# A nanobody against a bacterial phenylacetic acid degradation protein

The target was a bacterial phenylacetic acid degradation protein, with this sequence: MGTFKTVEEAAAFFKNDRFATENGVELVELDDEHALTRLVIEPRHRNAIGAVMGGAIFTLADLAISAHGTQLYKPVIGMDNNIHYLSGAKGDVLYAKSRCLKNGRTTIILEAEVTDDTGRLLAVMTGTAFKLKPAD

The starting binder was this nanobody: QVQLQESGGGLVQPGGSLRLSCAASGSIVKPDIMGWYRQVPGKERELVATISSSGKEYFADSARGRFTISRGNAKNTVYLQMNNLKPEDTAVYYCWSLVLGRGMSHTWGQGTQVTVSS

A model of the two together, with the target as the first chain:
């Protein structure tokens, strides 16, 4: 039986992701089927021409994938993330929703879609979480 | 497909309260996010409050401390309790829902007028 698989344990872990959380990325939902993260856009997230920074979108999606991977197996580390930026944001709130494509023996393959509050699909990320083992 | 039916708008004096309701129906797909936007004529719609399927809330600065958002889990209904209303809260309030992922969709309600005046 896992010693530290609680909501409190997960919340403590995500507080320590300060690059994401201090920039406004917040975990909204987490279960075995998905993670959902949210970012309310502020001027600090925009570049000099007013477009939402690609790095902010990446960070939003990365937290969703990382949280979902950790939910399915702890500990994990990210091996890779690939993001395709599809459209610029029109709304003021961004969401990333993950799903697991494959939970394998040594890796977990996940996807996150980034959508703004107008329903516009902004980006799609795929990522690989590598299962680190205390029992390897 | 989700359909949204709003109620509870009206005329109220400053300092008063109103409770807006929004019932989601017509689809077995549960929204990831439901909430409320408002629009003053001549201005862009602005976010007021949201609530996730797990109950995680968000409030815009203008609403924080005065408004609460909740849902009736048994009826797929979202409520916005607005207290200590001010003239600047006068707007059309739209219920809003968002389904994320492969079946992505978003839906707006028809809007309900809230007017705060003496």
């Amino acid at each position: 039986m896992g010693t530290f698989k609680t909501v409190e344990e997960a919340a403590a872990f995500f507080k320590n992701d300060r690059f994401a959380t201090e920039n406004g990325v917040e975990l909204v939902e987490l279960d075995d089927e998905h993670a959902l993260t949210r970012l309310v856009i502020e001027p600090r997230h925009r570049n000099a021409i007013g477009a939402v920074m690609g790095g902010a979108i990446f960070t939003l999606a990365d937290l969703a994938i990382s949280a979902h991977g950790t939910q399915l197996y702890k500990p994990v580390i990210g091996m890779d993330n690939n993001i395709h930026y599809l459209s610029g944001a029109k709304g003021d709130v961004l969401y990333a929703k993950s799903r697991c494509l494959k939970n394998g023996r040594t890796t977990i393959i996940l996807e996150a879609e980034v959508t703004d509050d107008t329903g516009r699909l902004l980006a799609v990320m795929t990522g690989t979480a590598f299962k680190l083992k205390p029992a390897d | 497909q989700v359909q949204l039916q709003e109620s509870g708008g009206g005329l109220v004096q400053p300092g008063g309260s109103l409770r807006l309701s929004c019932a989601a129906s017509g689809s077995i797909v549960k929204p990831d996010i439901m909430g409320w936007y408002r629009q003053v004529p001549g201005k862009e719609r602005e976010l007021v409050a949201t609530i996730s399927s797990s109950g995680k809330e968000y409030f815009a600065d203008s609403a924080r401390g005065r408004f609460t958002i909740s849902r009736g889990n048994a009826k797929n209904t979202v409520y916005l309790q607005m207290n200590n209303l001010k003239p600047e809260d006068t707007a059309v309030y739209y219920c809003w829902s968002l389904v994320l992922g492969r079946g992505m969709s978003h839906t707006w309600g028809q809007g309900t007028q809230v007017t705060v005046s003496s």

Residues are numbered sequentially along each chain, not by an antibody scheme. All structures and outcomes here were computed, and none was measured.

The site lay on the target's strands and neighbouring loops. At the start, the nanobody's CDR2 met target V28, E29 and R38, CDR1 reached target L36, Y95 and K97, and CDR3 stretched from target Y95 to the loop around D117. Every change below was made in the binder.

Step 1. S53R replaced a CDR2 serine that hydrogen-bonded to target E29 through both backbone and side chain. The modelled interface improved, and this design became the current lead. R53 kept the backbone bond, and binder E57 gained one to target R38. A positive charge may suit the surroundings of E29, but it also sat near target K97, so the contacts explained little.

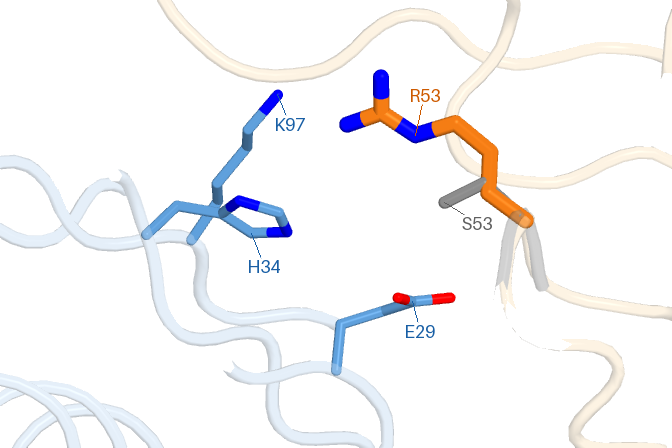
S53R is shown with the old side chain in gray, the new one in orange, and target E29, H34 and K97 in blue. Dashes in these pictures mark polar contacts in a single prediction; the description keeps to bonds found in a majority of the models.

Step 2. S52G and Y58N changed two CDR2 residues, which had rested against target E29 and V40 respectively. The modelled interface deteriorated. No reliable pose emerged, perhaps because both replacements offered less packing surface.

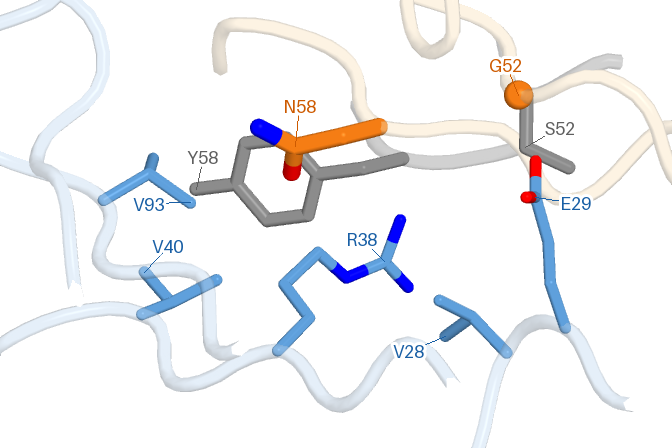
S52G and Y58N appear with target V28, E29, R38, V40 and V93.

Step 3. S54A removed a serine hydrogen-bonded to target V28 and E29, while Y58K replaced the tyrosine on target V40. The modelled interface held about level, and the current lead stayed. K58 formed salt bridges with target D92 and D117, but A54 only grazed its neighbours, and binder Y37 lost its hydrogen bond to D117. Gains and losses may have cancelled.

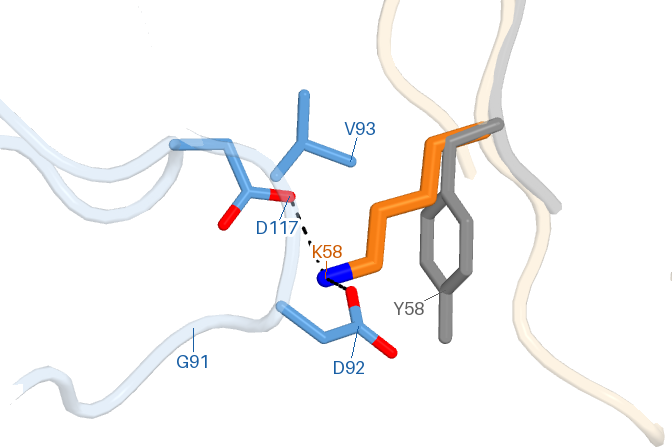
Y58K is drawn near target D92, V93 and D117, with the old binder laid onto the new pose.

Step 4. Y58P changed that same tyrosine on target V40, this time alone. The result was a deterioration of the modelled interface. Proline merely brushed target R38. It probably gave up the ring's packing without lysine's compensating salt bridges, and may have strained the backbone.

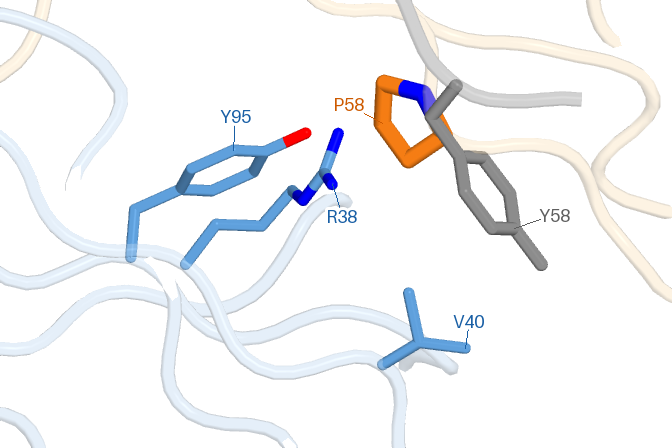
Y58P is shown beside target R38, V40 and Y95.

Step 5. S52R and S54H enlarged two serines, the first packed against target E29 and the second hydrogen-bonded to target V28 and E29. The modelled interface deteriorated sharply. The binder could not be placed with confidence, suggesting crowding by either or both.

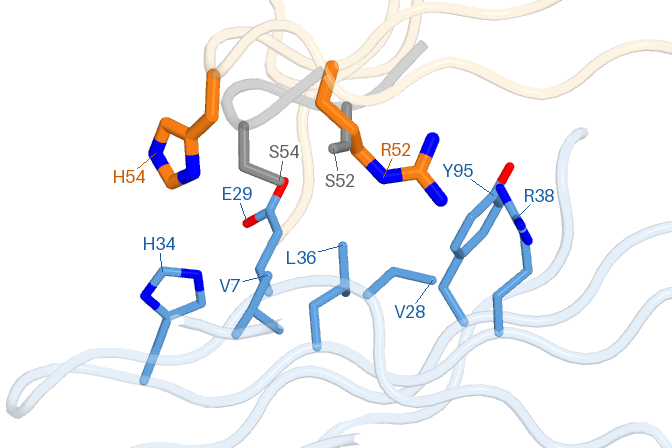
S52R and S54H appear among target V28, E29, H34, L36, R38 and Y95.

Step 6. I33F exchanged the CDR1 isoleucine lying on target Y95 for an aromatic residue. A large deterioration of the modelled interface followed. There was no dependable pose. Both side chains are hydrophobic, so the ring's size or shape was the likely difficulty.

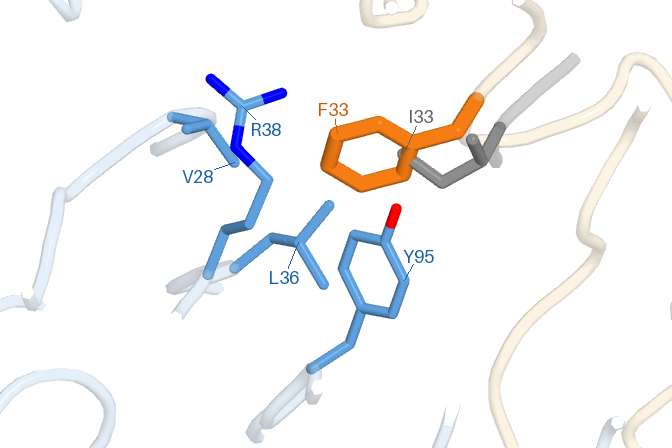
I33F is shown with target V28, L36, R38 and Y95.

Step 7. S52R was paired with R53Y, changing the serine against target E29 and the arginine whose backbone bonded to it. The modelled interface deteriorated badly. The pose was again uncertain. Arginine at 52, shared with step 5, was a plausible culprit, though it was never tested alone.

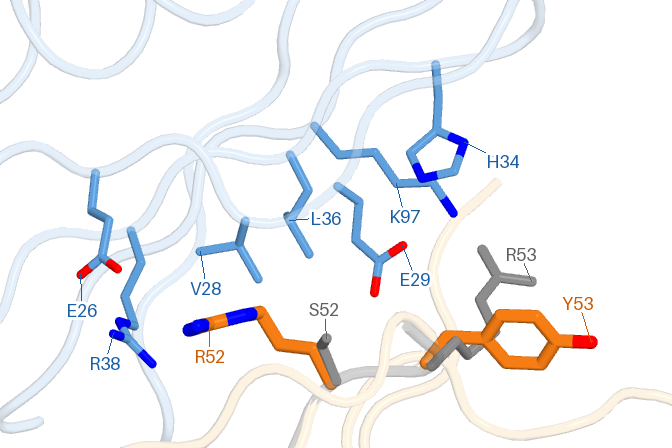
S52R and R53Y are overlaid on the earlier design's pose, near target V28, E29, R38 and K97.

Step 8. S54D replaced the serine bonded to target V28 and E29, and L100K replaced a CDR3 leucine that packed on target Y95, K97 and T115. Together they made the modelled interface deteriorate greatly. No trustworthy pose remained. Repulsion was a possible cause, since aspartate would approach target E29 and lysine target K97.

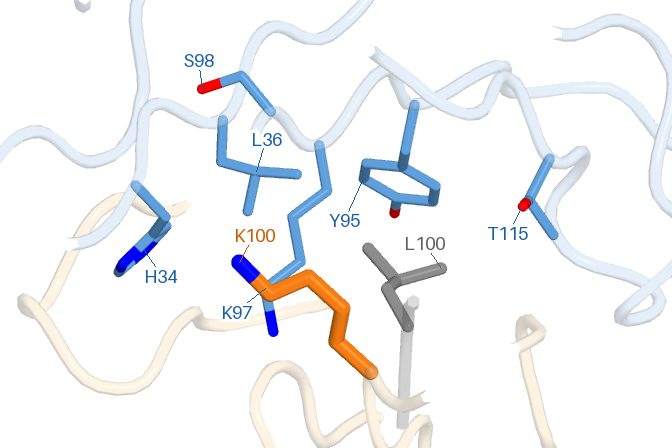
L100K is laid onto the earlier design's pose beside target L36, Y95, K97 and T115.

Step 9. S54G and L100I revisited that serine by target V28 and E29 and that leucine on target Y95, K97 and T115. The modelled interface improved greatly, and both changes entered the current lead. G54 retained the backbone bond to E29, while I100 packed against target L36, Y95 and K97. Isoleucine may have fitted this patch better, or glycine may have eased the CDR2 turn.

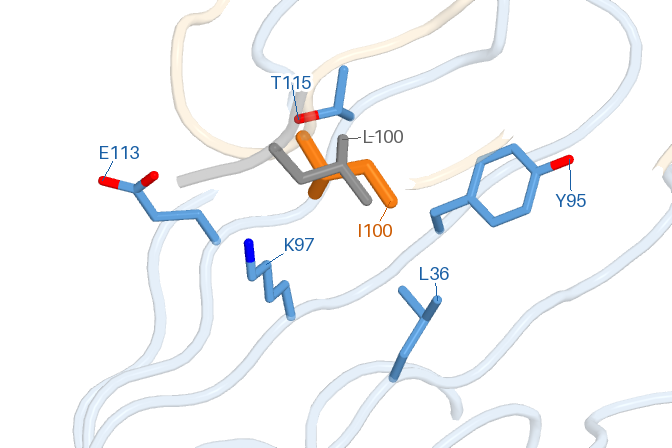
L100I is shown against target L36, Y95, K97, E113 and T115.

Step 10. I100A shortened the residue on target L36, Y95 and K97, and G101K replaced a glycine whose backbone bonded to target T115. The modelled interface deteriorated severely. With no credible pose to inspect, lost hydrophobic packing and crowding at 101 both remained possible explanations.

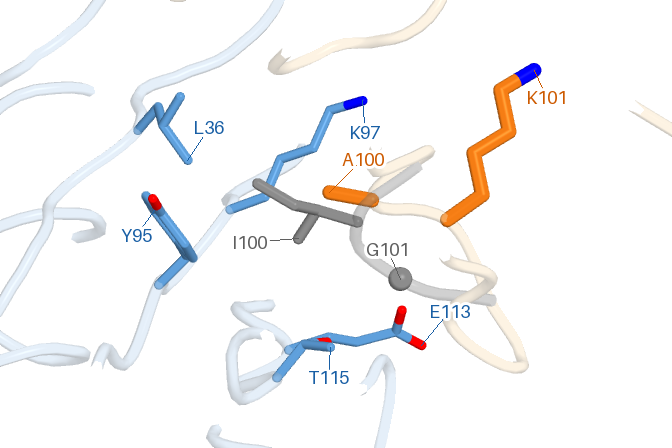
I100A and G101K are overlaid on the earlier design's pose, with target L36, Y95, K97 and T115.

Step 11. G54N changed the glycine bonded to target E29. Alongside it, H106A trimmed a CDR3 histidine that hydrogen-bonded to target T118 and packed on T118 and G119. A large improvement in the modelled interface made this the current lead. N54 kept the backbone bond and added packing on E29, A106 still touched T118, and framework Y37 gained packing on target D117. Alanine may have let the binder settle closer, but the two contributions could not be separated.

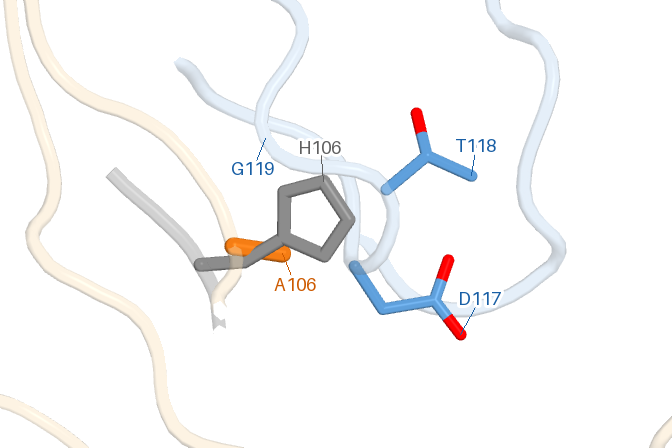
H106A appears next to target D117, T118 and G119.

Step 12. G101A added a methyl group to the glycine bonded to target T115, while A106G removed the one touching target T118. The modelled interface deteriorated. Both new residues made only glancing contact, and binder R102 lost its backbone bond to target E113 and its packing on L121 and V124. CDR3 had probably become less well seated.

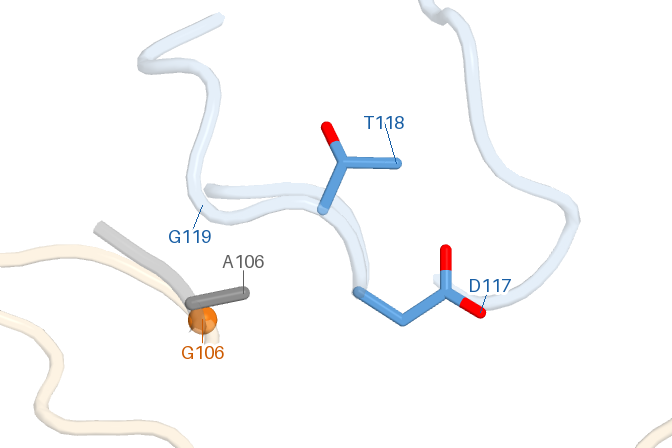
A106G is drawn with target D117, T118 and G119.

Step 13. T50I replaced a CDR2 threonine that scarcely reached target Y95. With it, the modelled interface deteriorated. Isoleucine only skimmed target R38 and Y95, while binder G101 lost its bond to target T115 and binder R102 its salt bridge to target E111. The extra bulk may have disturbed the fit indirectly.

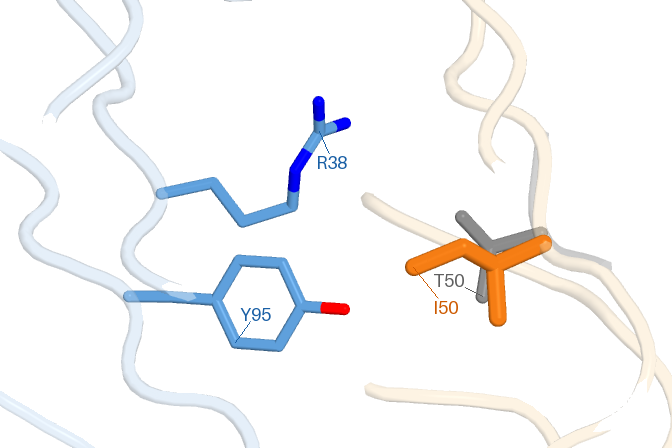
T50I is shown near target R38 and Y95.

Step 14. D32N neutralised a CDR1 aspartate that packed against target K97 and formed a salt bridge with it. This brought a deterioration in the modelled interface. The pose shifted, N32 made little contact, and binder S52, N54 and G101 lost hydrogen bonds, despite new salt bridges elsewhere. The pairing with K97 probably helped position the nanobody.

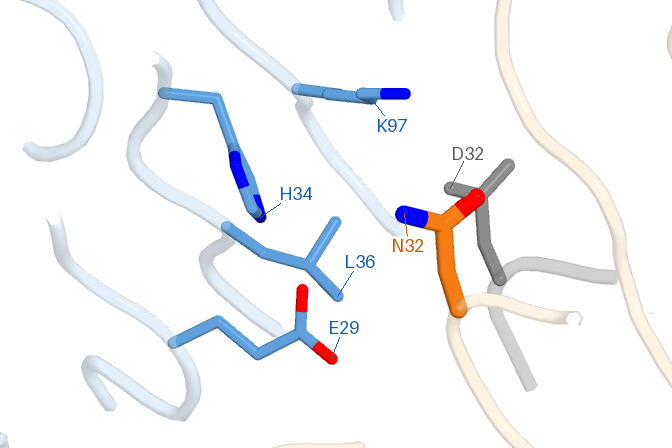
D32N appears with target E29, H34, L36 and K97.

Step 15. R102F replaced a CDR3 arginine that formed salt bridges with target E111 and E113, packed on L121 and V124, and lay near target R99. The modelled interface was essentially unchanged, so the current lead was kept. F102 found no stable partner, but binder M104 gained packing on target T115, G119 and L121. That, and relief of repulsion from R99, may have offset the losses.

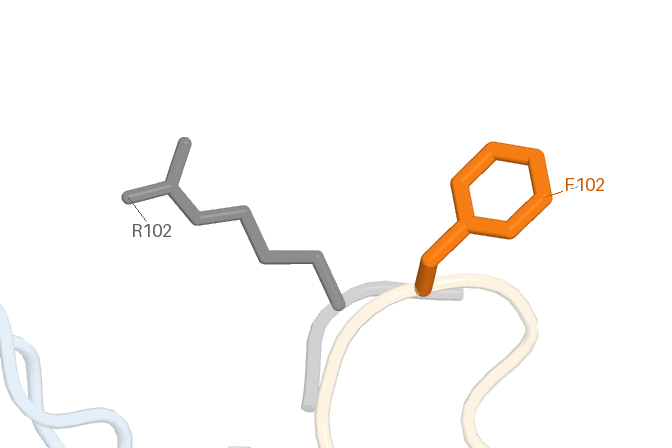
R102F is shown with the old binder laid onto the new pose and no target residue close enough to draw.

Step 16. S52D changed the serine that hydrogen-bonded to and packed on target E29, and G101K the glycine bonded to target T115. The modelled interface deteriorated steeply. No convincing pose was found. Aspartate may have repelled E29, and lysine at 101 had also featured in the decline at step 10.

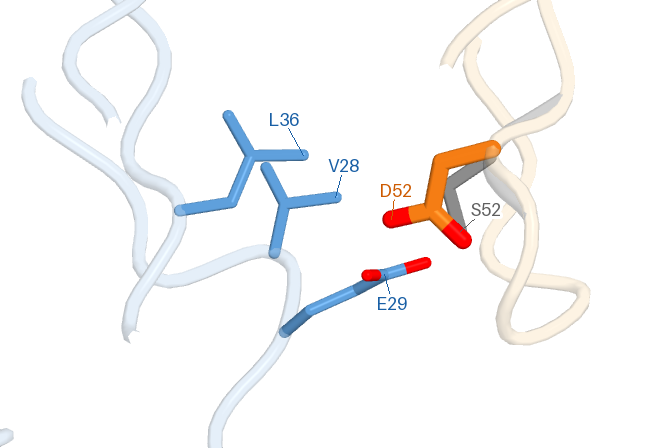
S52D is laid onto the earlier design's pose beside target V28, E29 and L36.

The best design came from step 11 and differed from the start by S53R, S54N, L100I and H106A. Its modelled interface was greatly improved and confidently predicted. Its sequence was: QVQLQESGGGLVQPGGSLRLSCAASGSIVKPDIMGWYRQVPGKERELVATISRNGKEYFADSARGRFTISRGNAKNTVYLQMNNLKPEDTAVYYCWSLVIGRGMSATWGQGTQVTVSS

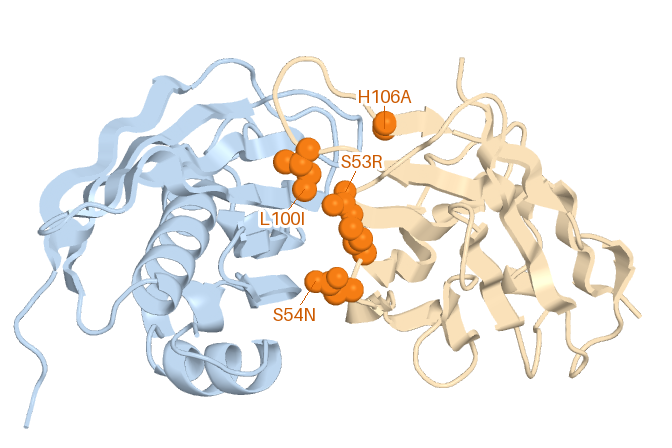
The final complex is shown with the target in pale blue, the binder in pale orange, and the changed side chains as orange spheres.

Against this target, the predictions favored hydrophobic cover for L36 and Y95, supplied by isoleucines at binder positions 33 and 100 with W96 and L98 alongside, and an aspartate at binder 32 to pair with target K97. Around target E29, they favored hydrogen bonds from serine at 52, arginine at 53 and a compact, neutral residue at 54. They also favored glycine at 101 against target T115 and alanine at 106 against target T118, although the evidence for 52, 54, 100, 101 and 106 came only from paired changes. Tyrosine at 58 covered target R38 and V40, with lysine a possible alternative, while the salt bridges of binder R102 appeared dispensable.

The predictions argued against phenylalanine at binder 33, isoleucine at 50 and proline at 58. Less directly, they argued against bulk at 52 or 101, and against placing like charges beside target E29 from 52 or 54, or beside target K97 from 100.